Side-chain swaps in a nanobody against a methyltransferase DNA binding domain

A binder at this site must cover exposed nonpolar side chains on loops and helices while accommodating the charged groups among them, which are costly to strip of water. The target is the methylated-DNA-[protein]-cysteine S-methyltransferase DNA binding domain-containing protein from Candidatus Roizmanbacteria. Every structure and binding outcome here comes from computation rather than experiment.

Target sequence: MKNEKEVEKQLLKLLEHIPKGKVTTYKILAEELNINNARFVGKMLHKNERPDMFPCHRVVRSDGSIAEGYAFGGRAAQIVLLKKEGVPFKASRVDISKALCILKHY

Starting nanobody: EVKLVESGGGLVQPGGSLRLSCAASGSTSRFYRMGWYRQTPGKQRDLVADITSYGTIDYGDSVKGRFTISRDNTKNTVYLQMNSLKPEDTAVYYCYGILKYSNLYWGQGTQVTVSS

The two are predicted to dock like this:
């Protein structure tokens, strides 16, 4: 079983590969990290000290909804950041069909 | 109470310059991100420029090369130098700021009008 610090390091590396205009999901990150708990991914993202290097705002729920607890200004700030990057929305949700980053192609 | 107060707006002729300032009060913590959005009637707010406490800067495509954002982290103050102004830059300019583990904050806006 991987320790928490190693998993956090791997999570930050995954975040670096998510380009502007694209998103990933807590579920996909949990699968990539080989952990069963997407909530744990959210907890680790909340600890991110360098969101300018590791774009945690590009992580959303699988249905495109925005979690409440984004560490750098909450849901409102996360929406502002995604919209300024050109991430497509359908009403209040990210349009996952257009915005999802396919990590295997990078 | 955290407040953002804009200043420096006004009326200017095309080709002119203005300098906007935005000062935060009510927070001892440094803002992670500060910047400017602008809005014309009937449209959503659009990014003008923002800057992080780490020095990462983004500009809106329509202002790149003409506007310069800078910040004084010790005062939680952000500045926008606007050169080569065009009529399409006419808008209400809103300062915004993001505090870690807190909220997104908006100022009340300052009018910039570019007209002959």
């Amino acid at each position: 079983m991987k320790n928490e610090k190693e998993v956090e390091k791997q999570l930050l590396k995954l975040l670096e590969h998510i380009p502007k205009g694209k998103v990933t999901t807590y579920k996909i990150l949990a699968e990539e990290l080989n952990i069963n708990n997407a909530r744990f991914v959210g907890k680790m993202l909340h600890k991110n000290e360098r969101p300018d290097m590791f774009p945690c705002h590009r992580v959303v729920r699988s249905d495109g909804s925005i979690a409440e607890g984004y560490a750098f200004g909450g849901r409102a700030a996360q929406i502002v950041l995604l919209k300024k990057e050109g991430v497509p929305f359908k009403a209040s949700r990210v349009d996952i069909s257009k915005a999802l980053c396919i990590l295997k192609h990078y | 109470e955290v407040k953002l107060v804009e200043s420096g707006g006004g009326l200017v002729q095309p080709g002119g310059s203005l300098r906007l300032s935005c000062a935060a009060s009510g927070s001892t913590s440094r803002f992670y991100r500060m910047g400017w959005y602008r809005q014309t009637p009937g449209k959503q707010r659009d990014l003008v420029a923002d800057i992080t406490s780490y020095g990462t800067i983004d500009y809106g495509d329509s202002v790149k090369g003409r506007f310069t954002i800078s910040r004084d982290n010790t005062k939680n103050t952000v500045y926008l130098q606007m050169n080569s102004l065009k009529p399409e830059d006419t808008a209400v300019y809103y300062c915004y700021g993001i505090l870690k583990y807190s909220n997104l904050y908006w100022g009340q806006g300052t009018q910039v009008t570019v007209s002959s």

Residues are numbered sequentially along each chain, not by an antibody scheme. Each variant is made from, and compared with, the best design so far, called the incumbent.

1. Problem: Binder Y32, in CDR1, rests against target P51 and F72 and hydrogen-bonds to the D52 backbone. Could you tell me whether Y32R improves affinity? Solution: No, predicted affinity drops sharply. No reliable binding pose emerges, perhaps because a charged, flexible arginine is a poor substitute for a ring on this nonpolar patch.

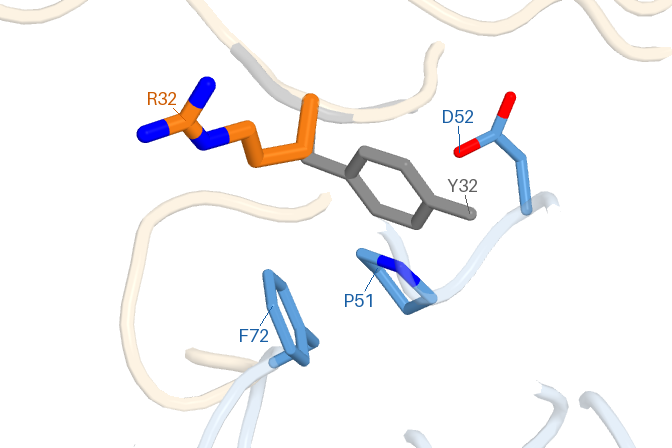
Y32R overlaid on the earlier pose, with the old side chain gray, the new one orange, and target P51, D52 and F72 blue. In every panel, a dashed line is a polar contact in that particular model; the text follows the consensus of the predictions, so the two can differ.

2. Problem: Binder D50, in CDR2, forms a salt bridge with target K84. Does D50Y make a better binder? Solution: No, a far worse one is predicted. The variant cannot be placed with confidence. Tyrosine removes the charge pairing and adds bulk, and either could be responsible.

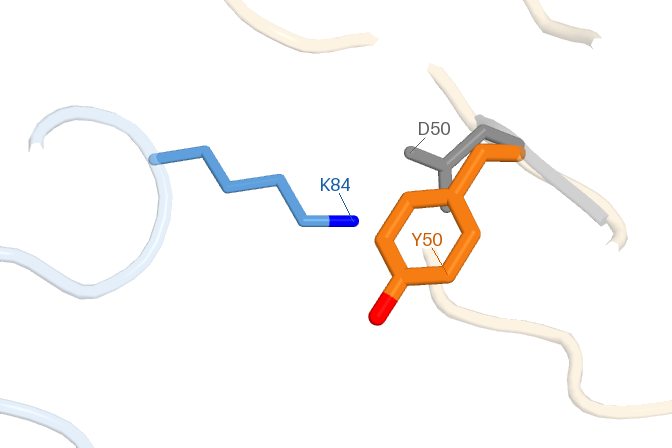
D50Y overlaid on the earlier pose, with target K84.

3. Problem: Binder Y32 contacts target P51, F72 and the D52 backbone. Does Y32W cost anything in binding? Solution: No, it gains predicted binding and becomes the incumbent. W32 keeps target P51 and F72, reaches L81 and hydrogen-bonds to D52. Binder T52 also gains packing and a hydrogen bond with target D52. The larger ring probably covers the nonpolar patch more fully.

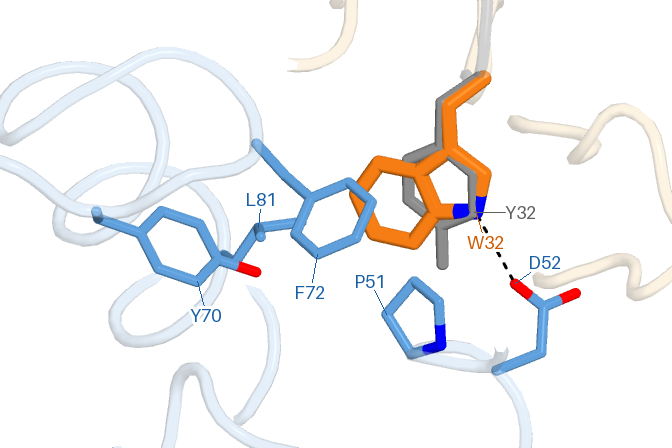
Y32W with target P51, D52, Y70, F72 and L81.

4. Problem: Binder D58, in CDR2, forms salt bridges with target K20 and K84. Binder Y101, in CDR3, lies against target H46 and A71, with a backbone hydrogen bond to A71. Would D58A/Y101F be a stronger or weaker candidate? Solution: Much weaker, by prediction, with no dependable pose. Losing the salt bridges seems a likelier cause than losing a hydroxyl, but neither swap is tested alone.

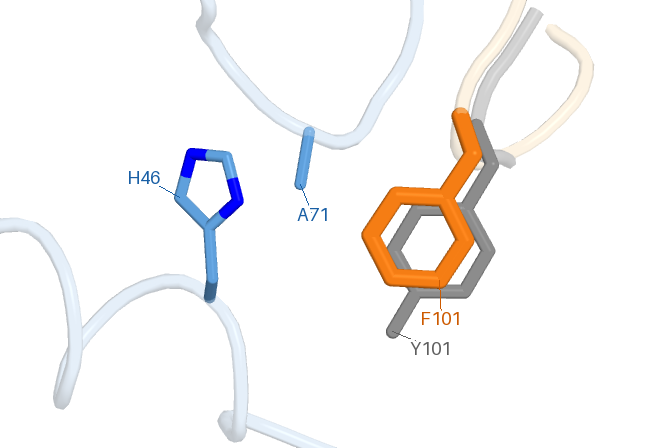
Y101F with target H46 and A71.

5. Problem: Binder T56, in CDR2, hydrogen-bonds to target D52, while binder L99, in CDR3, grazes target A71, F72 and G73. Report the expected outcome of T56S/L99Y. Solution: Binding is likely to be greatly impaired, and the pose is uncertain. Serine retains a hydroxyl, so suspicion leans toward the bulky tyrosine, though either swap could contribute.

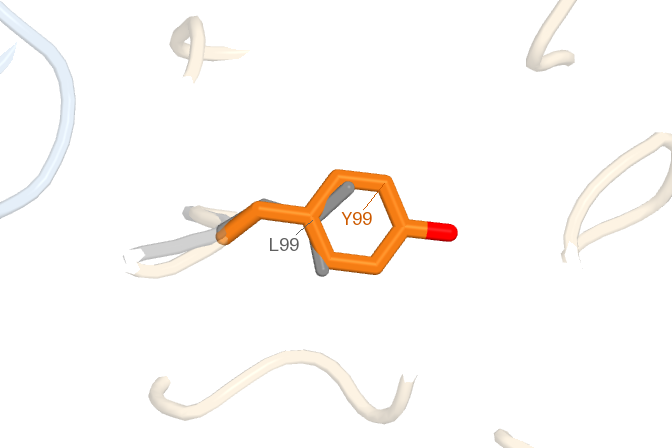
L99Y, with no target residue near enough to draw.

6. Problem: Binder D50 pairs with target K84, which binder Y96, in CDR3, only brushes. Does D50L/Y96L improve affinity? Solution: No, computed affinity falls steeply, and no convincing complex forms. As with D50Y, a lost salt bridge is a plausible cause, although removing the Y96 ring may also matter.

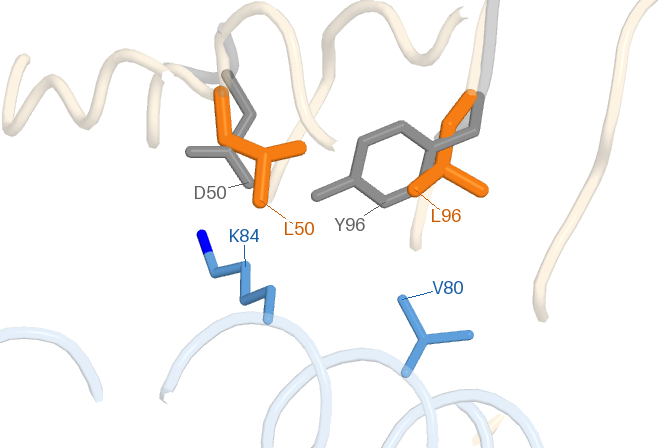
D50L/Y96L overlaid on the earlier pose, with target V80 and K84.

7. Problem: Binder L99 has only slight contact with target A71, F72 and G73. Does L99F make a better binder? Solution: No, a much worse one, as modelled. F99 stays marginal. Binder L47 gains packing on target K84, and binder S102 a backbone hydrogen bond with target G73. However, binder W32 and T52 lose their hydrogen bonds to target D52, and W32 leaves target L81. The ring apparently shifts the surrounding interface.

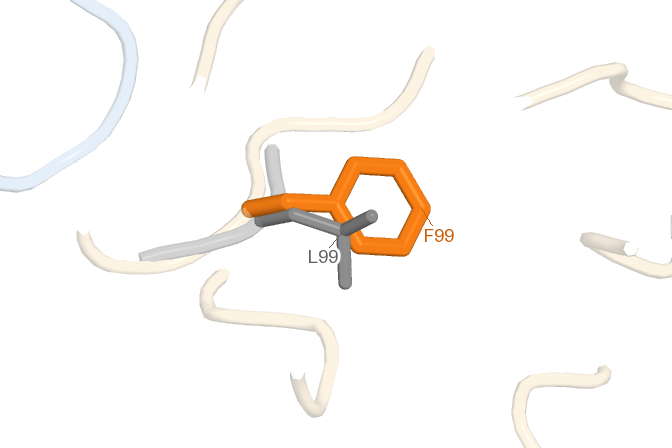
L99F, with no target residue within drawing range.

8. Problem: In CDR3, binder K100 forms a salt bridge with target E49 and leans on F72, while binder Y101 meets target H46 and A71. Does K100R/Y101W cost any binding? Solution: No, predicted binding improves, and both swaps join the incumbent. R100 keeps lysine's contacts and adds hydrogen bonds to the target backbone at H46 and N48, while W101 preserves tyrosine's contacts. Target D52 loses its hydrogen bond with binder W32 and its packing with binder T52. Arginine's extra hydrogen-bond donors may outweigh these losses, but the credit cannot be divided between the swaps.

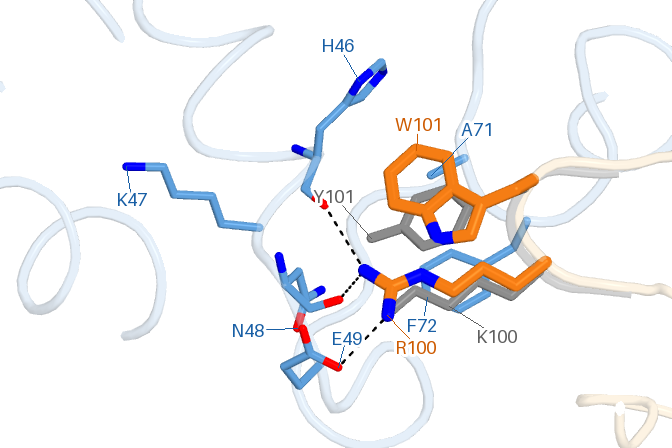
K100R/Y101W with target H46, K47, N48, E49, A71 and F72.

9. Problem: Binder T52, in CDR2, now lightly touches target D52. Would T52D be a stronger or weaker candidate? Solution: Weaker, the prediction suggests. The new aspartate sits near target D52, and the like charges probably repel. Binder T56 loses its hydrogen bond to that residue, and binder R33 its packing on target L81.

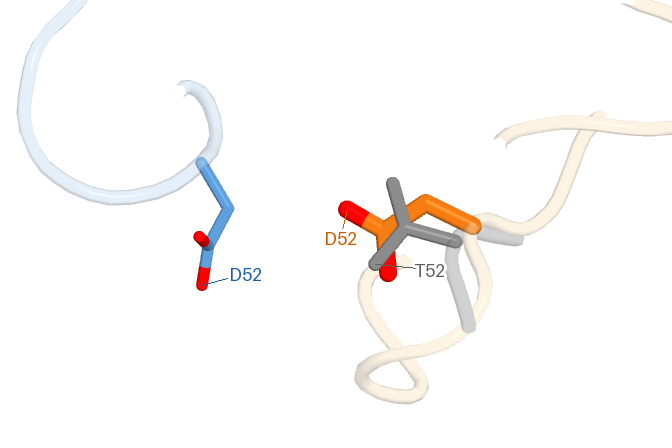
Binder T52D with target D52.

10. Problem: Binder R33, in CDR1, lies against target L81, close to the like charge of K84. Report the expected outcome of R33V. Solution: Binding is likely impaired. V33 makes no lasting target contact. Valine removes the possible repulsion but seems too short to replace the packing.

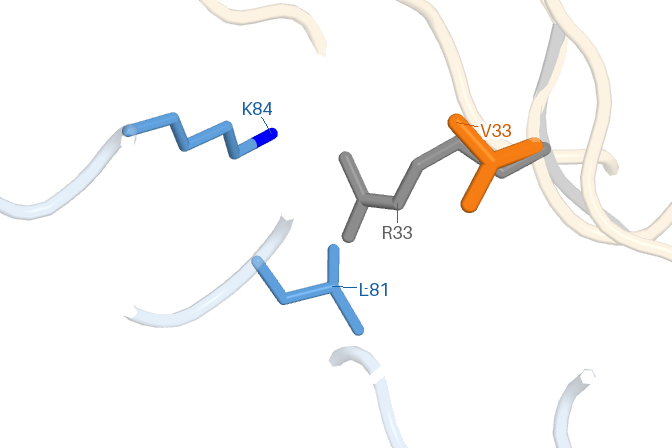
R33V with target L81 and K84.

11. Problem: Binder W32 covers target P51, F72 and L81. Can you say whether W32Y improves affinity? Solution: No, predicted affinity drops. Tyrosine keeps target P51 and F72 and regains the D52 backbone hydrogen bond, but misses L81. Broader nonpolar coverage appears to be worth more than that bond.

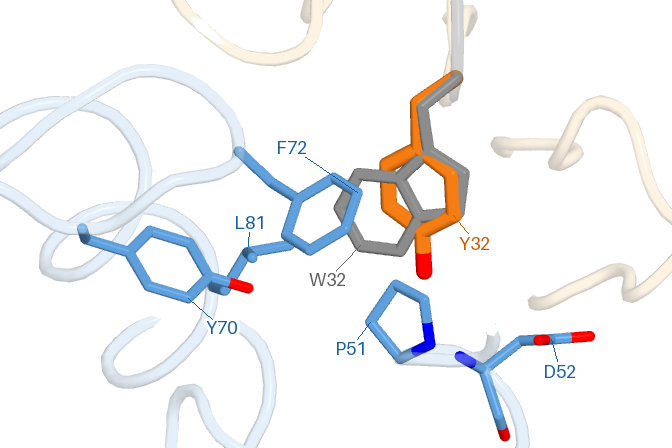
W32Y with target P51, D52, Y70, F72 and L81.

12. Problem: Binder Y96 skims target V80 and K84. Does Y96E make a better binder? Solution: No, a worse one is expected. E96 grazes target V80 and forms no salt bridge with K84, while binder I98 loses its packing on target L81. The tyrosine may help support CDR3.

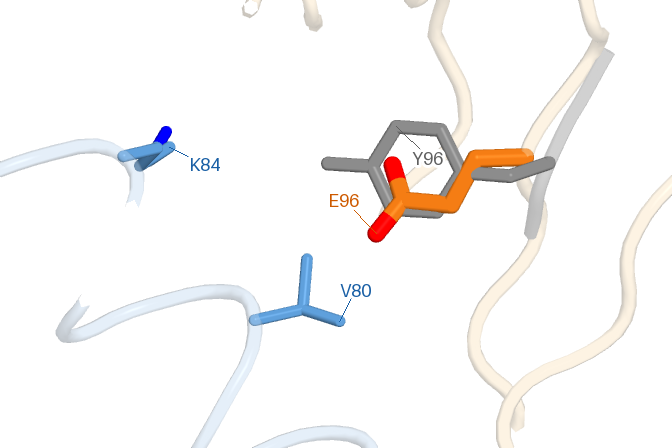
Y96E with target V80 and K84.

13. Problem: In CDR3, binder L99 brushes target F72 and G73, and binder L104 sits on the target helix at A76, A77 and V80. Does L99T/L104F cost any binding? Solution: Yes, much predicted binding is lost, and no trustworthy pose remains. Phenylalanine might crowd the helix, or the beta-branched threonine might distort the binder's loop.

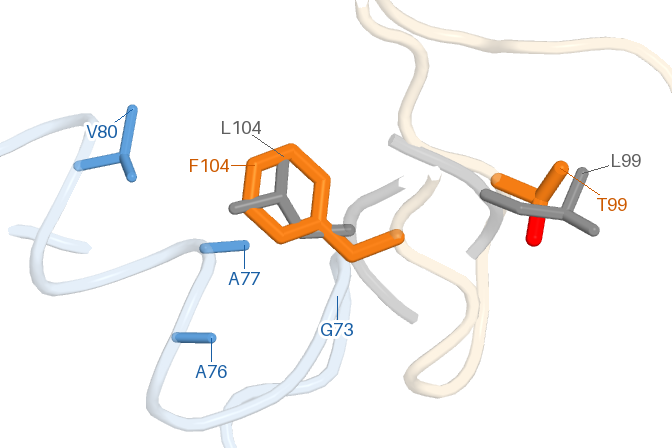
L99T/L104F with target G73, A76, A77 and V80.

14. Problem: Binder R33 contacts target L81 near K84. Binder Y54, in CDR2, lies against target R50 and D52 and hydrogen-bonds to the E49 backbone. Would R33L/Y54F be a stronger or weaker candidate? Solution: Stronger, as computed, and it becomes the incumbent. L33 only grazes target L81 and K84, while F54 keeps the packing without the hydrogen bond. Leucine may relieve repulsion while reaching farther than valine, but neither swap is isolated and no added contact explains the gain.

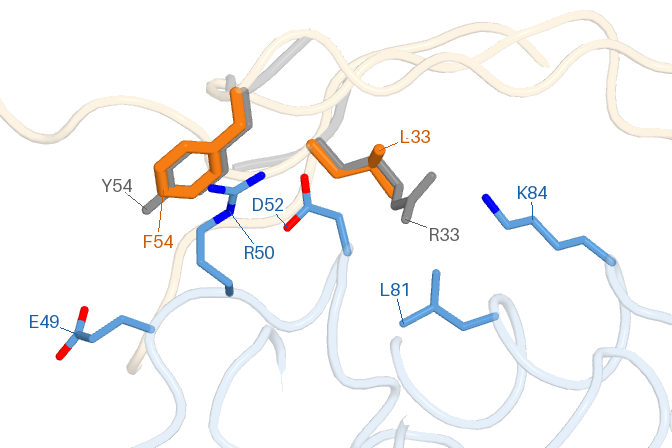
R33L/Y54F with target E49, R50, D52, L81 and K84.

15. Problem: Binder W101 rests on target H46 and A71, with a backbone hydrogen bond to A71. Report the expected outcome of W101T. Solution: Binding is likely to be severely impaired. T101 keeps only the backbone bond. Binder I98 loses target F72 and L81, and binder T52 its hydrogen bond to target D52, although binder W32 gains one to the target F72 backbone. A ring here probably helps seat CDR3.

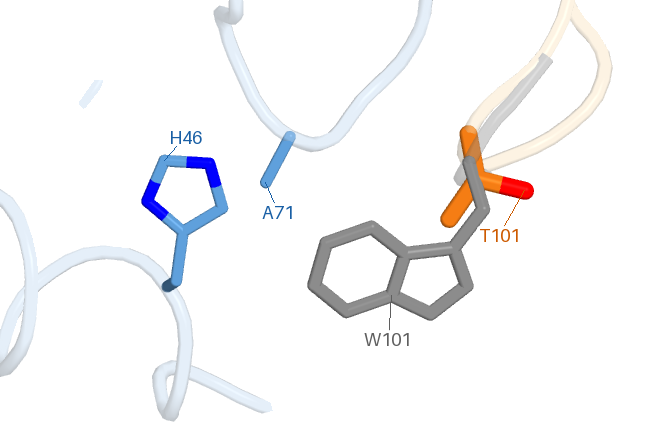
W101T with target H46 and A71.

16. Problem: Binder F54 lies against target R50 and D52, and binder S102, in CDR3, just reaches target G73 and G74. Does F54V/S102L improve affinity? Solution: No, modelled affinity drops greatly, leaving the pose unresolved. Valine may sacrifice the ring's packing, or leucine may crowd the target's glycines.

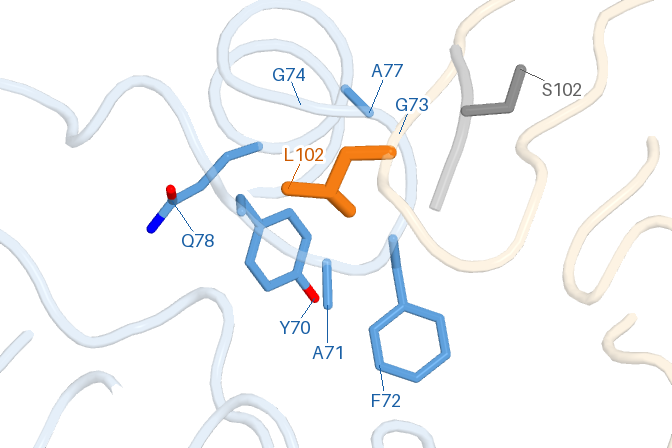
S102L overlaid on the earlier pose, with target Y70, A71, F72, G73, G74, A77 and Q78.

17. Problem: Binder F54 contacts target R50 and D52. Does F54W make a better binder? Solution: No, it is predicted to be about the same, so the incumbent stays. W54 adds target P51, and binder W32 hydrogen-bonds to the target F72 backbone. Losses seem to offset this: binder T52 gives up its bond to target D52, and binder I98 and L104 their packing on target F72 and A76, respectively.

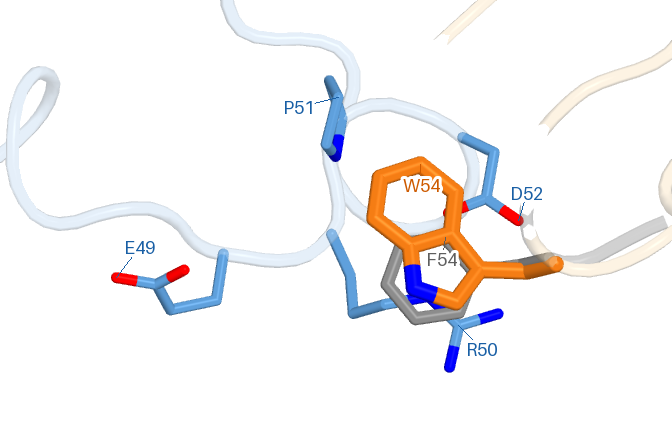
F54W with target E49, R50, P51 and D52.

The best design carries Y32W/R33L/Y54F/K100R/Y101W. It has a confidently modelled interface and is predicted to bind far better than the starting nanobody.

Final sequence: EVKLVESGGGLVQPGGSLRLSCAASGSTSRFWLMGWYRQTPGKQRDLVADITSFGTIDYGDSVKGRFTISRDNTKNTVYLQMNSLKPEDTAVYYCYGILRWSNLYWGQGTQVTVSS

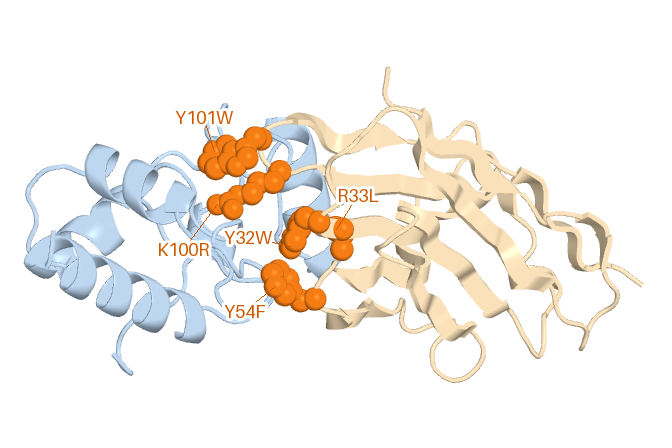
The final complex, with the target pale blue, the binder pale orange, and side chains that differ from the start as orange spheres.

The predictions favor broad nonpolar coverage of target P51, F72 and L81, with tryptophan preferred to tyrosine at binder position 32. Binder I98, L104 and framework Y37 extend that coverage along the target helix. An aromatic residue at binder position 101 suits target H46 and A71, and phenylalanine or tryptophan serves about equally at binder position 54.

Around this core, the favored design matches polar groups. Binder D50 and D58 pair with target K84, and D58 also with target K20. Binder R100 engages target E49 and the nearby backbone, while the neutral hydroxyls of binder T52 and T56 bond to target D52. Binder R100, W101, L33 and F54 are favored over the starting residues only as the pairs in which they arrive.

The predictions discourage removing the binder's salt-bridging acids, placing an acid at its positions 52 or 96, putting arginine at 32, or shrinking 33 to valine or 101 to threonine. They also favor keeping binder L99, where a ring can upset the interface even though the position hardly meets the target.